# Minibinder substitutions against a Massilia ribosomal subunit interface protein

The target is the ribosomal subunit interface protein from Massilia, or possibly one domain of it.

Target sequence: MQIQLNSDNRITGSPELLERVQADLEHELKHVASAITRVEVHLNDVNGAKGGEADKRCLLEARIKGAQPVAVESRAATIEQAISTAAGQLSRAIKTNLGKSDTAEKRGASIRHLRPDDEGE

Starting binder sequence: SIYNLKDENDFFFYGYVARVRLNSYLEDPEDAIYSAEQIYRFFEILLRRFEEYMEKNDASEKFKREYRILKEYRDMAYEAYLAEKAAKEAAQ

Predicted starting complex, target first:
């Protein structure tokens, strides 16, 4: 699983931060890691000037073997919490997408009305 | 979510994401998560949301500057989309 870290101007991207992000993601995603070829991590400090609230934002984008990409977003008080929360969301979204594929095949449903074509959720 | 942009910081975040997606594609199209078409279409949606926001709000100078920068990136994404489309047609 390749990991690319992208951070905005309020969060210093460093080798140390990359190592921690990589270790955290590998740990949190280990049960779905075989399905993932690449993860891009986007880190942002939302309320630096405003202060006082959960102001770290994480977007994870994952390239999935034989499937559409999955993206999840979280906000938290710390970078570590934002990453951990987003990684949990990503794991669940990957598992749900696999379950949706199986359910659709089993039901083979005749459909008169199209479902929304939204990814995830 | 691009459909749930409430304040200027939401716009700045997705502007940053859109630019990174394009830069990643241009550096290595084969390793990119999104196609050039997907990246171009995301810029189009995002710019429309910027315009709607500026119509309803007294947007900051930073917001207006980001909008102008993103238009330049959208034009680059369009060129990447045309090149991708031409390459696919040539391969058939």
């Amino acid at each position: 699983m390749q990991i690319q870290l992208n951070s905005d101007n309020r969060i210093t991207g460093s080798p140390e931060l990359l190592e921690r992000v990589q270790a955290d993601l590998e740990h949190e995603l280990k049960h779905v890691a075989s399905a993932i070829t690449r993860v891009e991590v986007h880190l942002n400090d939302v309320n630096g000037a405003k202060g006082g609230e959960a102001d770290k934002r994480c977007l994870l984008e994952a390239r999935i073997k034989g499937a559409q990409p999955v993206a999840v977003e979280s906000r938290a008080a710390t970078i570590e919490q934002a990453i951990s929360t987003a990684a949990g969301q990503l794991s669940r979204a990957i598992k749900t997408n696999l379950g949706k594929s199986d359910t659709a095949e089993k039901r083979g449903a005749s459909i008169r009305h199209l479902r929304p074509d939204d990814e995830g959720e | 979510s691009i459909y749930n942009l409430k304040d200027e910081n939401d716009f700045f975040f997705y502007g940053y994401v859109a630019r990174v997606r394009l830069n990643s594609y241009l550096e290595d199209p084969e390793d990119a998560i999104y196609s050039a078409e997907q990246i171009y279409r995301f810029f189009e949606i995002l710019l429309r949301r910027f315009e709607e926001y500026m119509e309803k709000n007294d947007a900051s100078e930073k917001f207006k500057r980001e909008y102008r920068i993103l238009k330049e990136y959208r034009d680059m994404a369009y060129e990447a989309y045309l090149a991708e489309k031409a390459a696919k047609e040539a391969a058939q």

All structures and binding effects described here are computed, not measured.

## 1. V20T

Binder V20, in the first helix, lies against target N6 and H42. With threonine there, predicted affinity is essentially unchanged. T20 meets the same residues in a shifted pose, probably because it shares valine's size and branched shape. The starting sequence remains the working design.

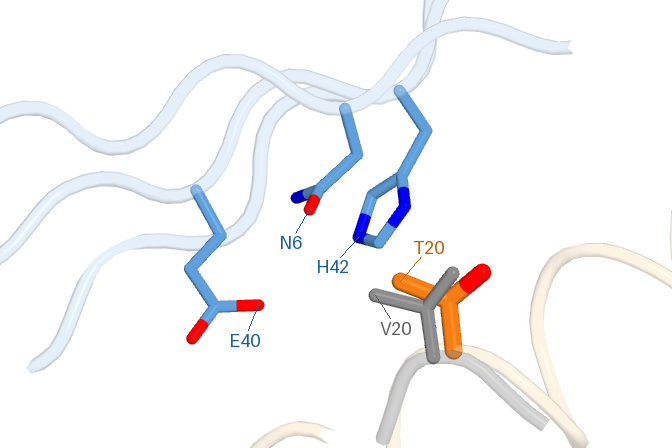
V20T beside target N6, E40 and H42, with the old side chain in gray, the new one in orange and target residues in blue. Dashes in these pictures mark polar contacts in a single prediction; the text counts only contacts that most of the models share.

## 2. I33D

Binder I33 sits in a loop and nestles among target R38, E40, E61, A62, R63 and P69. The aspartate variant is expected to be a far weaker binder and is dropped. No reliable pose emerges. Although this patch is rich in charged residues, their carbon stems and the proline ring probably offer a nonpolar seat that suits isoleucine better than a short acid.

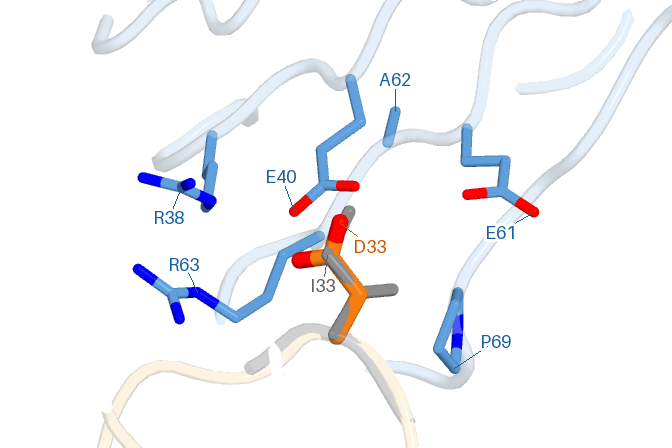
I33D laid onto the earlier design's pose, with target R38, E40, E61, A62, R63 and P69.

## 3. I33Y

Tyrosine replaces binder I33 in its seat between target R38, E40, E61 to R63 and P69. Predicted affinity decreases sharply, so isoleucine stays. The binding pose is again uncertain. A long, flat ring may simply not fit where a compact, branched side chain does.

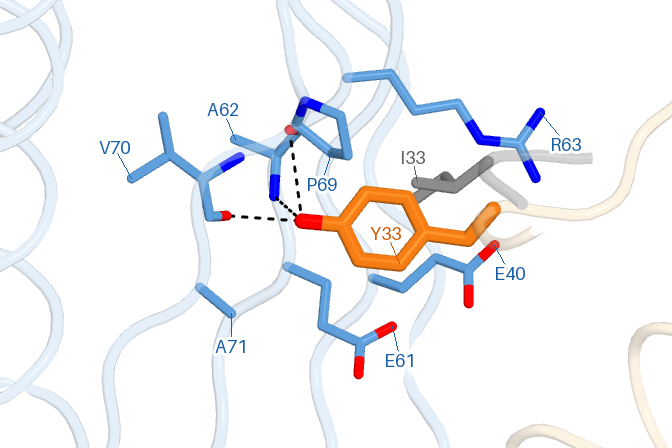
I33Y with target E40, E61, A62, R63, P69, V70 and A71.

## 4. Y14F

Binder Y14, in the first helix, hydrogen bonds to target E73. Removing its hydroxyl makes little difference to predicted affinity, and the substitution is not kept. The pose shifts, F14 rests on target L59, and binder S1 also loses its backbone hydrogen bond to E73. The new nonpolar contact may offset the polar ones given up.

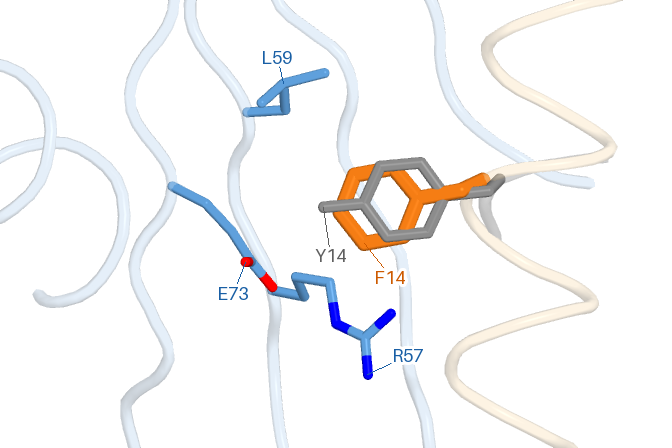
Y14F near target R57, L59 and E73.

## 5. F13Y and V20E

Both substitutions fall in the binder's first helix, where F13 lies across target H42, N44, R57 and L59, and V20 meets N6 and H42. This variant is expected to be a much weaker binder and is discarded. It has no dependable pose. Burying a new hydroxyl or a new charge could be costly, but the two effects cannot be separated.

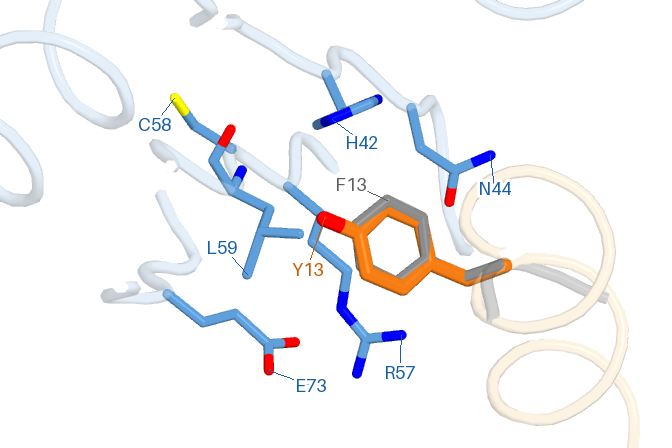
F13Y laid onto the earlier design's pose, with target H42, N44, R57, C58, L59 and E73.

## 6. F13L

Leucine alone replaces the binder F13 ring that covers target H42, N44, R57 and L59. A large decrease in predicted affinity follows, and F13 is retained. The variant cannot be placed on the target with confidence. Hydrophobicity alone seems insufficient here, perhaps because a flat aromatic face better matches the neighboring histidine and arginine.

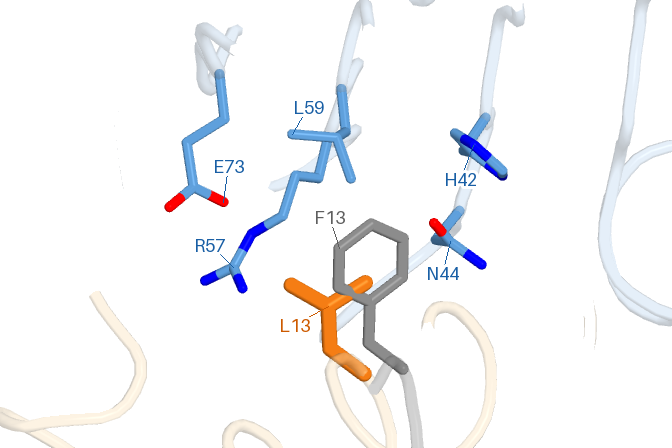
F13L among target H42, N44, R57, L59 and E73.

## 7. F13T and Y16M

Binder F13, which contacts target H42, N44, R57 and L59, becomes threonine. Binder Y16, which lies against target S7 and D8 and hydrogen bonds to the backbone of N6 and S7, becomes methionine. Predicted affinity decreases, and neither substitution is kept.

In the shifted pose, T13 reaches only N44 and R57, and M16 only D8. Binder N9 stops resting on target V46, while binder S24 gains a hydrogen bond to target E40. Losing both rings plausibly thins the interface, though neither change is isolated. The contacts do not explain why the loss is milder than with F13L.

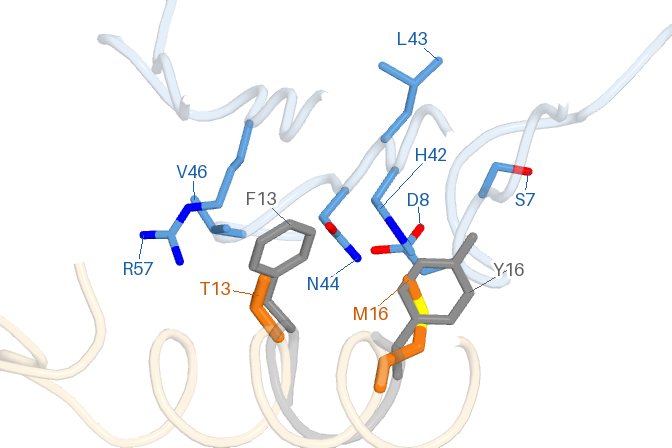
Y16M and F13T with target S7, D8, H42, L43, N44, V46 and R57.

## 8. Y16F

Binder Y16 keeps its ring, which lies by target S7 and D8, but loses the hydroxyl that bonds to the backbone of N6 and S7. The variant is expected to be a stronger binder and becomes the working design. With a shift in pose, F16 settles against N6 and S7. The hydrogen bonding may not have repaid the cost of taking the hydroxyl out of water, or it may have held the ring in a less favorable position.

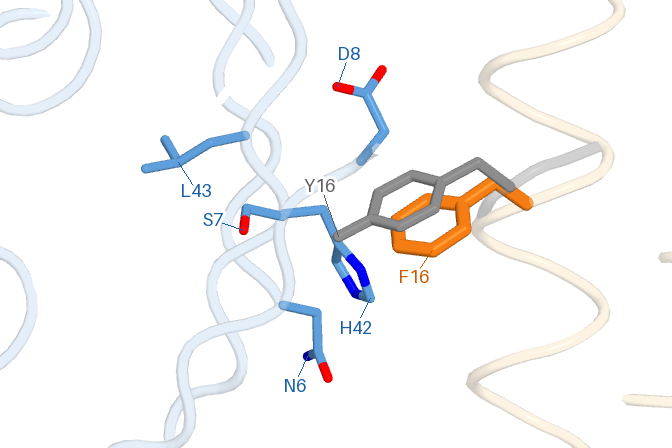
Y16F beside target N6, S7, D8, H42 and L43.

## 9. Y3L

Binder Y3, in the N-terminal loop, leans on D117 and D118 near the end of the target chain. Leucine leaves predicted affinity about where it was and is not adopted. The pose shifts, and L3 only grazes target E119. Contacts between these chain ends probably contribute little.

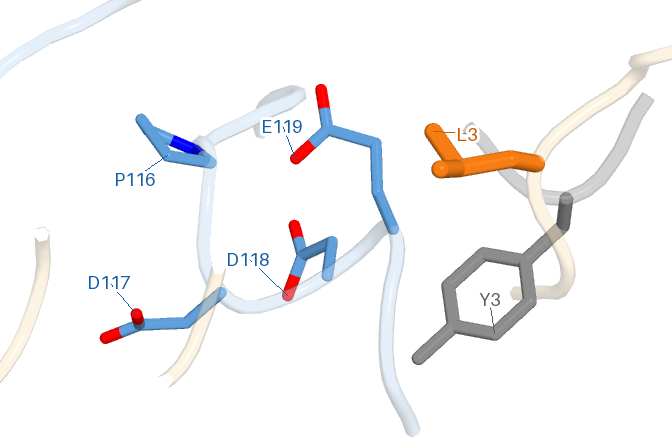
Y3L near target P116, D117, D118 and E119.

## 10. I33D

Aspartate again replaces binder I33, now alongside F16, at the site formed by target R38, E40, E61, A62, R63 and P69. Predicted affinity falls steeply, and the working design is unchanged.

This time there is a pose, though a shifted one. D33 forms salt bridges with R38 and R63 but sits close to the like charges of E40 and E61. Binder F16 gains contact with target D8, H42 and L43, while binder F13, V17 and Y34 lose target H42, L59 and P69, respectively. The salt bridges apparently cannot make up for repulsion and lost packing.

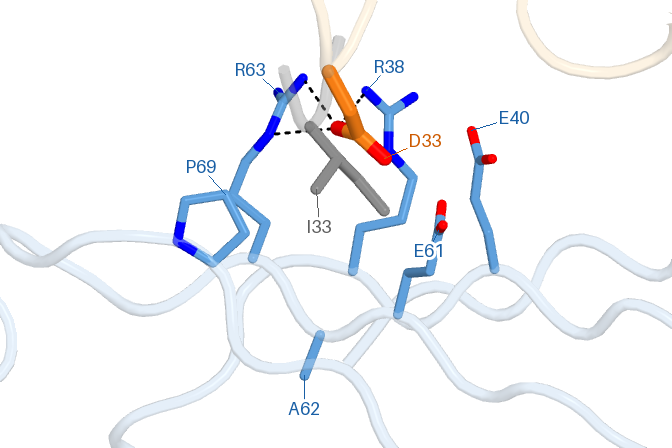
I33D among target R38, E40, E61, A62, R63 and P69.

## 11. F13M

Methionine takes the place of binder F13 over target H42, N44, R57 and L59. The result is expected to be a far weaker binder, so it is set aside. No trustworthy pose is found. Like leucine, methionine is nonpolar but lacks a broad, rigid face, which strengthens the inference that the ring matters.

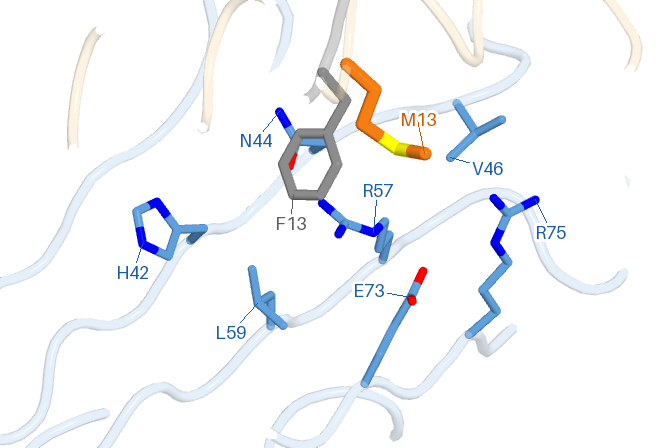
F13M with target H42, N44, V46, R57, L59, E73 and R75.

## 12. Q38L

Binder Q38, in the second helix, makes only glancing contact with target Q68. Predicted affinity holds steady with leucine, and glutamine is retained. L38 merely brushes target R115, suggesting that this position is too peripheral for a nonpolar side chain to add much.

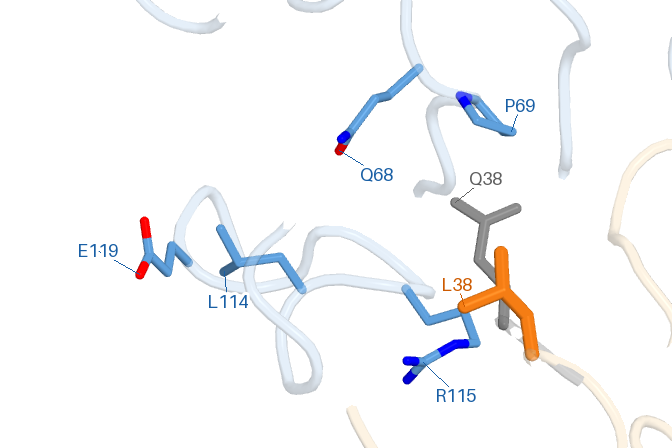
Q38L near target Q68, P69, L114, R115 and E119.

## 13. I33Q

Glutamine, polar but uncharged, replaces binder I33 against target R38, E40, E61, A62, R63 and P69. Predicted affinity decreases greatly, and the variant is dropped. Q33 hydrogen bonds to the E61 backbone but no longer contacts R38 or A62. Elsewhere, binder F13 loses target H42, binder F16 gains target D8, and binder D31 adds a backbone hydrogen bond to target R38. Charge is therefore unlikely to be aspartate's only problem: the site seems to need isoleucine's nonpolar shape.

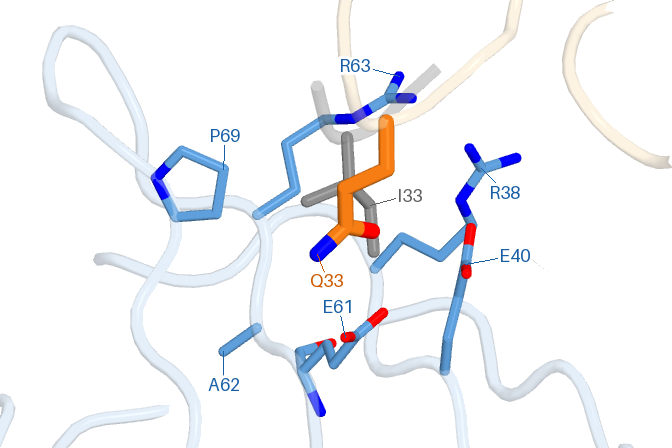
I33Q among target R38, E40, E61, A62, R63 and P69.

## 14. S24N

Binder S24, in the first helix, only just reaches target E40. With asparagine, predicted affinity increases, and this variant becomes the working design. N24 hydrogen bonds to both Q4 and E40 on the target's strands. Its longer side chain, which can both donate and accept hydrogen bonds, likely spans a gap that serine does not.

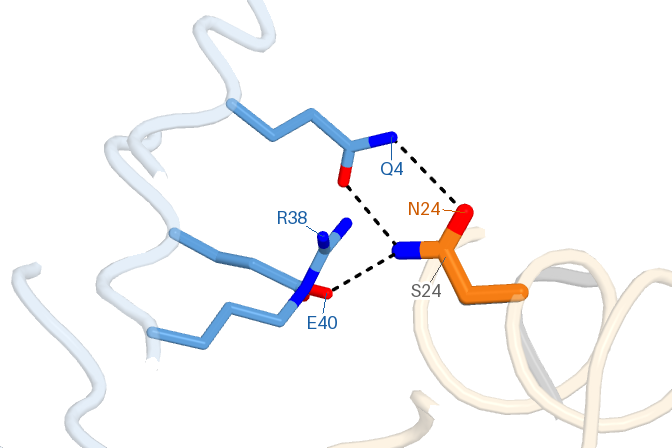
S24N beside target Q4, R38 and E40.

## 15. D31M and I45L

Binder D31, in the loop that carries I33, lies against target R38, forms salt bridges with R38 and R63, and hydrogen bonds to R63 through its backbone. Binder I45, in the second helix, has no persistent target contact. The double variant is expected to be a stronger binder, and both substitutions enter the working design.

M31 keeps only the backbone hydrogen bond, and L45 stays clear of the target, so the contacts do not explain the gain. Exposed salt bridges may be worth little here, or L45 may help the binder's own packing. Neither substitution can be credited alone.

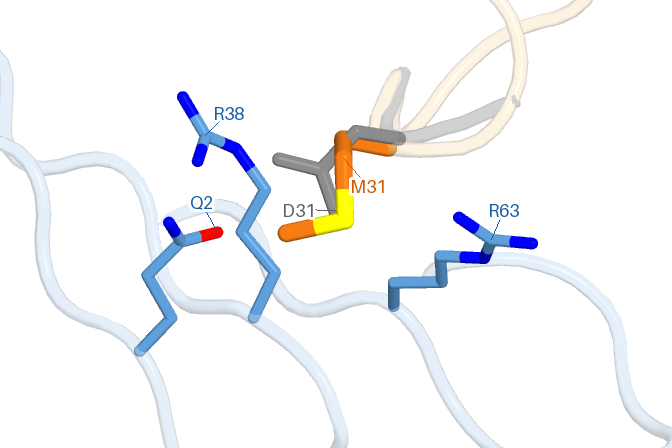
D31M near target Q2, R38 and R63.

## 16. Y3D

In the current working design, binder Y3 makes no lasting contact with the target. Aspartate brings no appreciable change in predicted affinity and is not carried forward. D3 likewise finds no steady partner, which fits the indifference to leucine at this position.

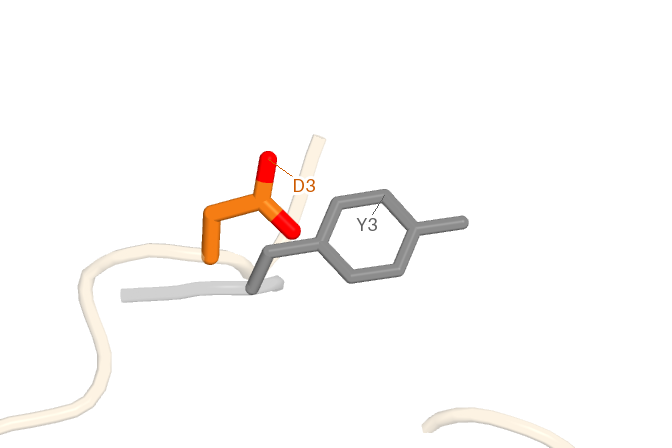
Y3D, with no target residue close enough to be drawn.

## 17. M31D and I33V

Binder M31, whose backbone bonds to target R63, reverts to aspartate. Binder I33, seated on target R38, E40, E61, A62, R63 and P69, shortens to valine. Predicted affinity drops by a wide margin, and both substitutions are discarded.

D31 recovers its salt bridges with R38 and R63, while V33 keeps isoleucine's contacts except A62. An underfilled seat would fit the other results at position 33, but the reversion may contribute too.

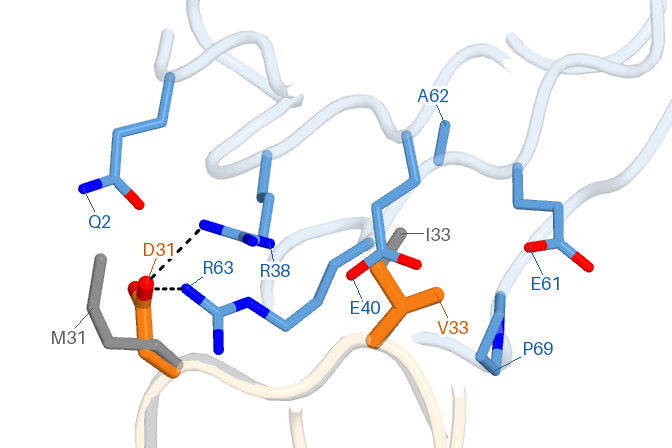
I33V and M31D, with the old binder laid onto the new pose, near target Q2, R38, E40, E61, A62, R63 and P69.

## 18. N9Q and V20T

In the first helix, binder N9 hydrogen bonds to the backbone of target V46, and binder V20 rests on target N6 and H42. With glutamine and threonine in their places, the variant is expected to be a weaker binder and is not kept.

Q9 touches V46 without the hydrogen bond, and T20 keeps valine's contacts. As the pose shifts, binder F13 loses target H42 and binder Y34 loses its hydrogen bond to target E61. Binder Y3 picks up target P116, and binder F16 picks up target D8 and H42. Since V20T alone was neutral, the longer Q9 is the likelier cause, although that comparison used the starting sequence.

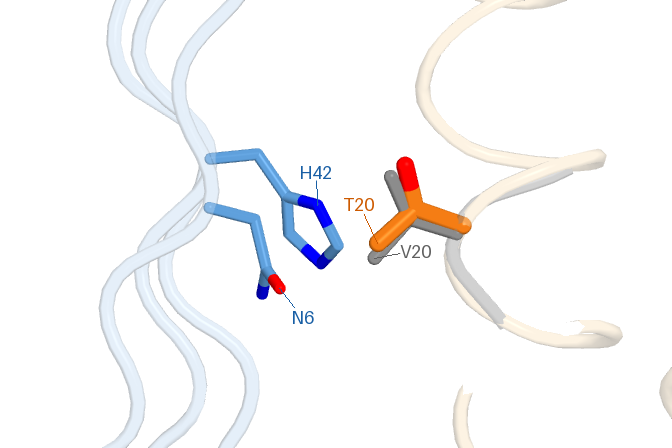
V20T, with the old binder laid onto the new pose, beside target N6 and H42.

## The final design and what the target favors

The best design overall is variant 15, which carries Y16F, S24N, D31M and I45L. It has a confidently modelled interface and is expected to be a far stronger binder than the starting sequence.

Final binder sequence: SIYNLKDENDFFFYGFVARVRLNNYLEDPEMAIYSAEQIYRFFELLLRRFEEYMEKNDASEKFKREYRILKEYRDMAYEAYLAEKAAKEAAQ

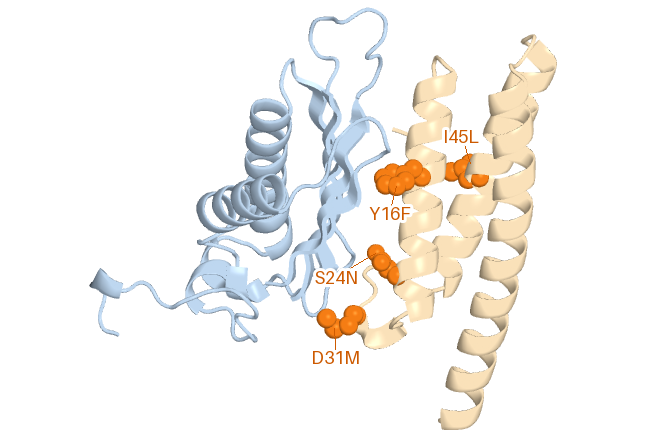
The whole final complex, with the target in pale blue, the binder in pale orange and side chains that differ from the start as orange spheres.

The predictions favor two closely fitted nonpolar anchors on the target's strands: phenylalanine at binder position 13, over target H42, N44, R57 and L59, and isoleucine at binder position 33, among target R38, E40, E61 to R63 and P69. Every variant that alters either one loses predicted affinity.

Along the first helix, they favor phenylalanine over tyrosine at position 16, against target N6 and S7, and asparagine at 24, reaching target Q4 and E40. Asparagine at 9, bonded to the target V46 backbone, also seems worth keeping. Position 20 tolerates threonine on its own, position 14 accepts either tyrosine or phenylalanine, and positions 3 and 38 appear permissive. M31 and L45 are supported only as a pair.

The final model also has salt bridges from binder D10 to target R57 and R75 and from binder R21 to target E61. Binder V17 rests on target H42 and L59, binder Y34 contacts target E61 and P69, and the backbone of binder residues 30 to 32 bonds to target R63. Apart from position 31, none of these is tested by substitution.

The predictions argue against nonaromatic side chains at 13 and against charged, polar or bulky aromatic ones at 33. On this charged surface, they favor a close nonpolar fit at the anchors over extra salt bridges, with hydrogen bonds added around them.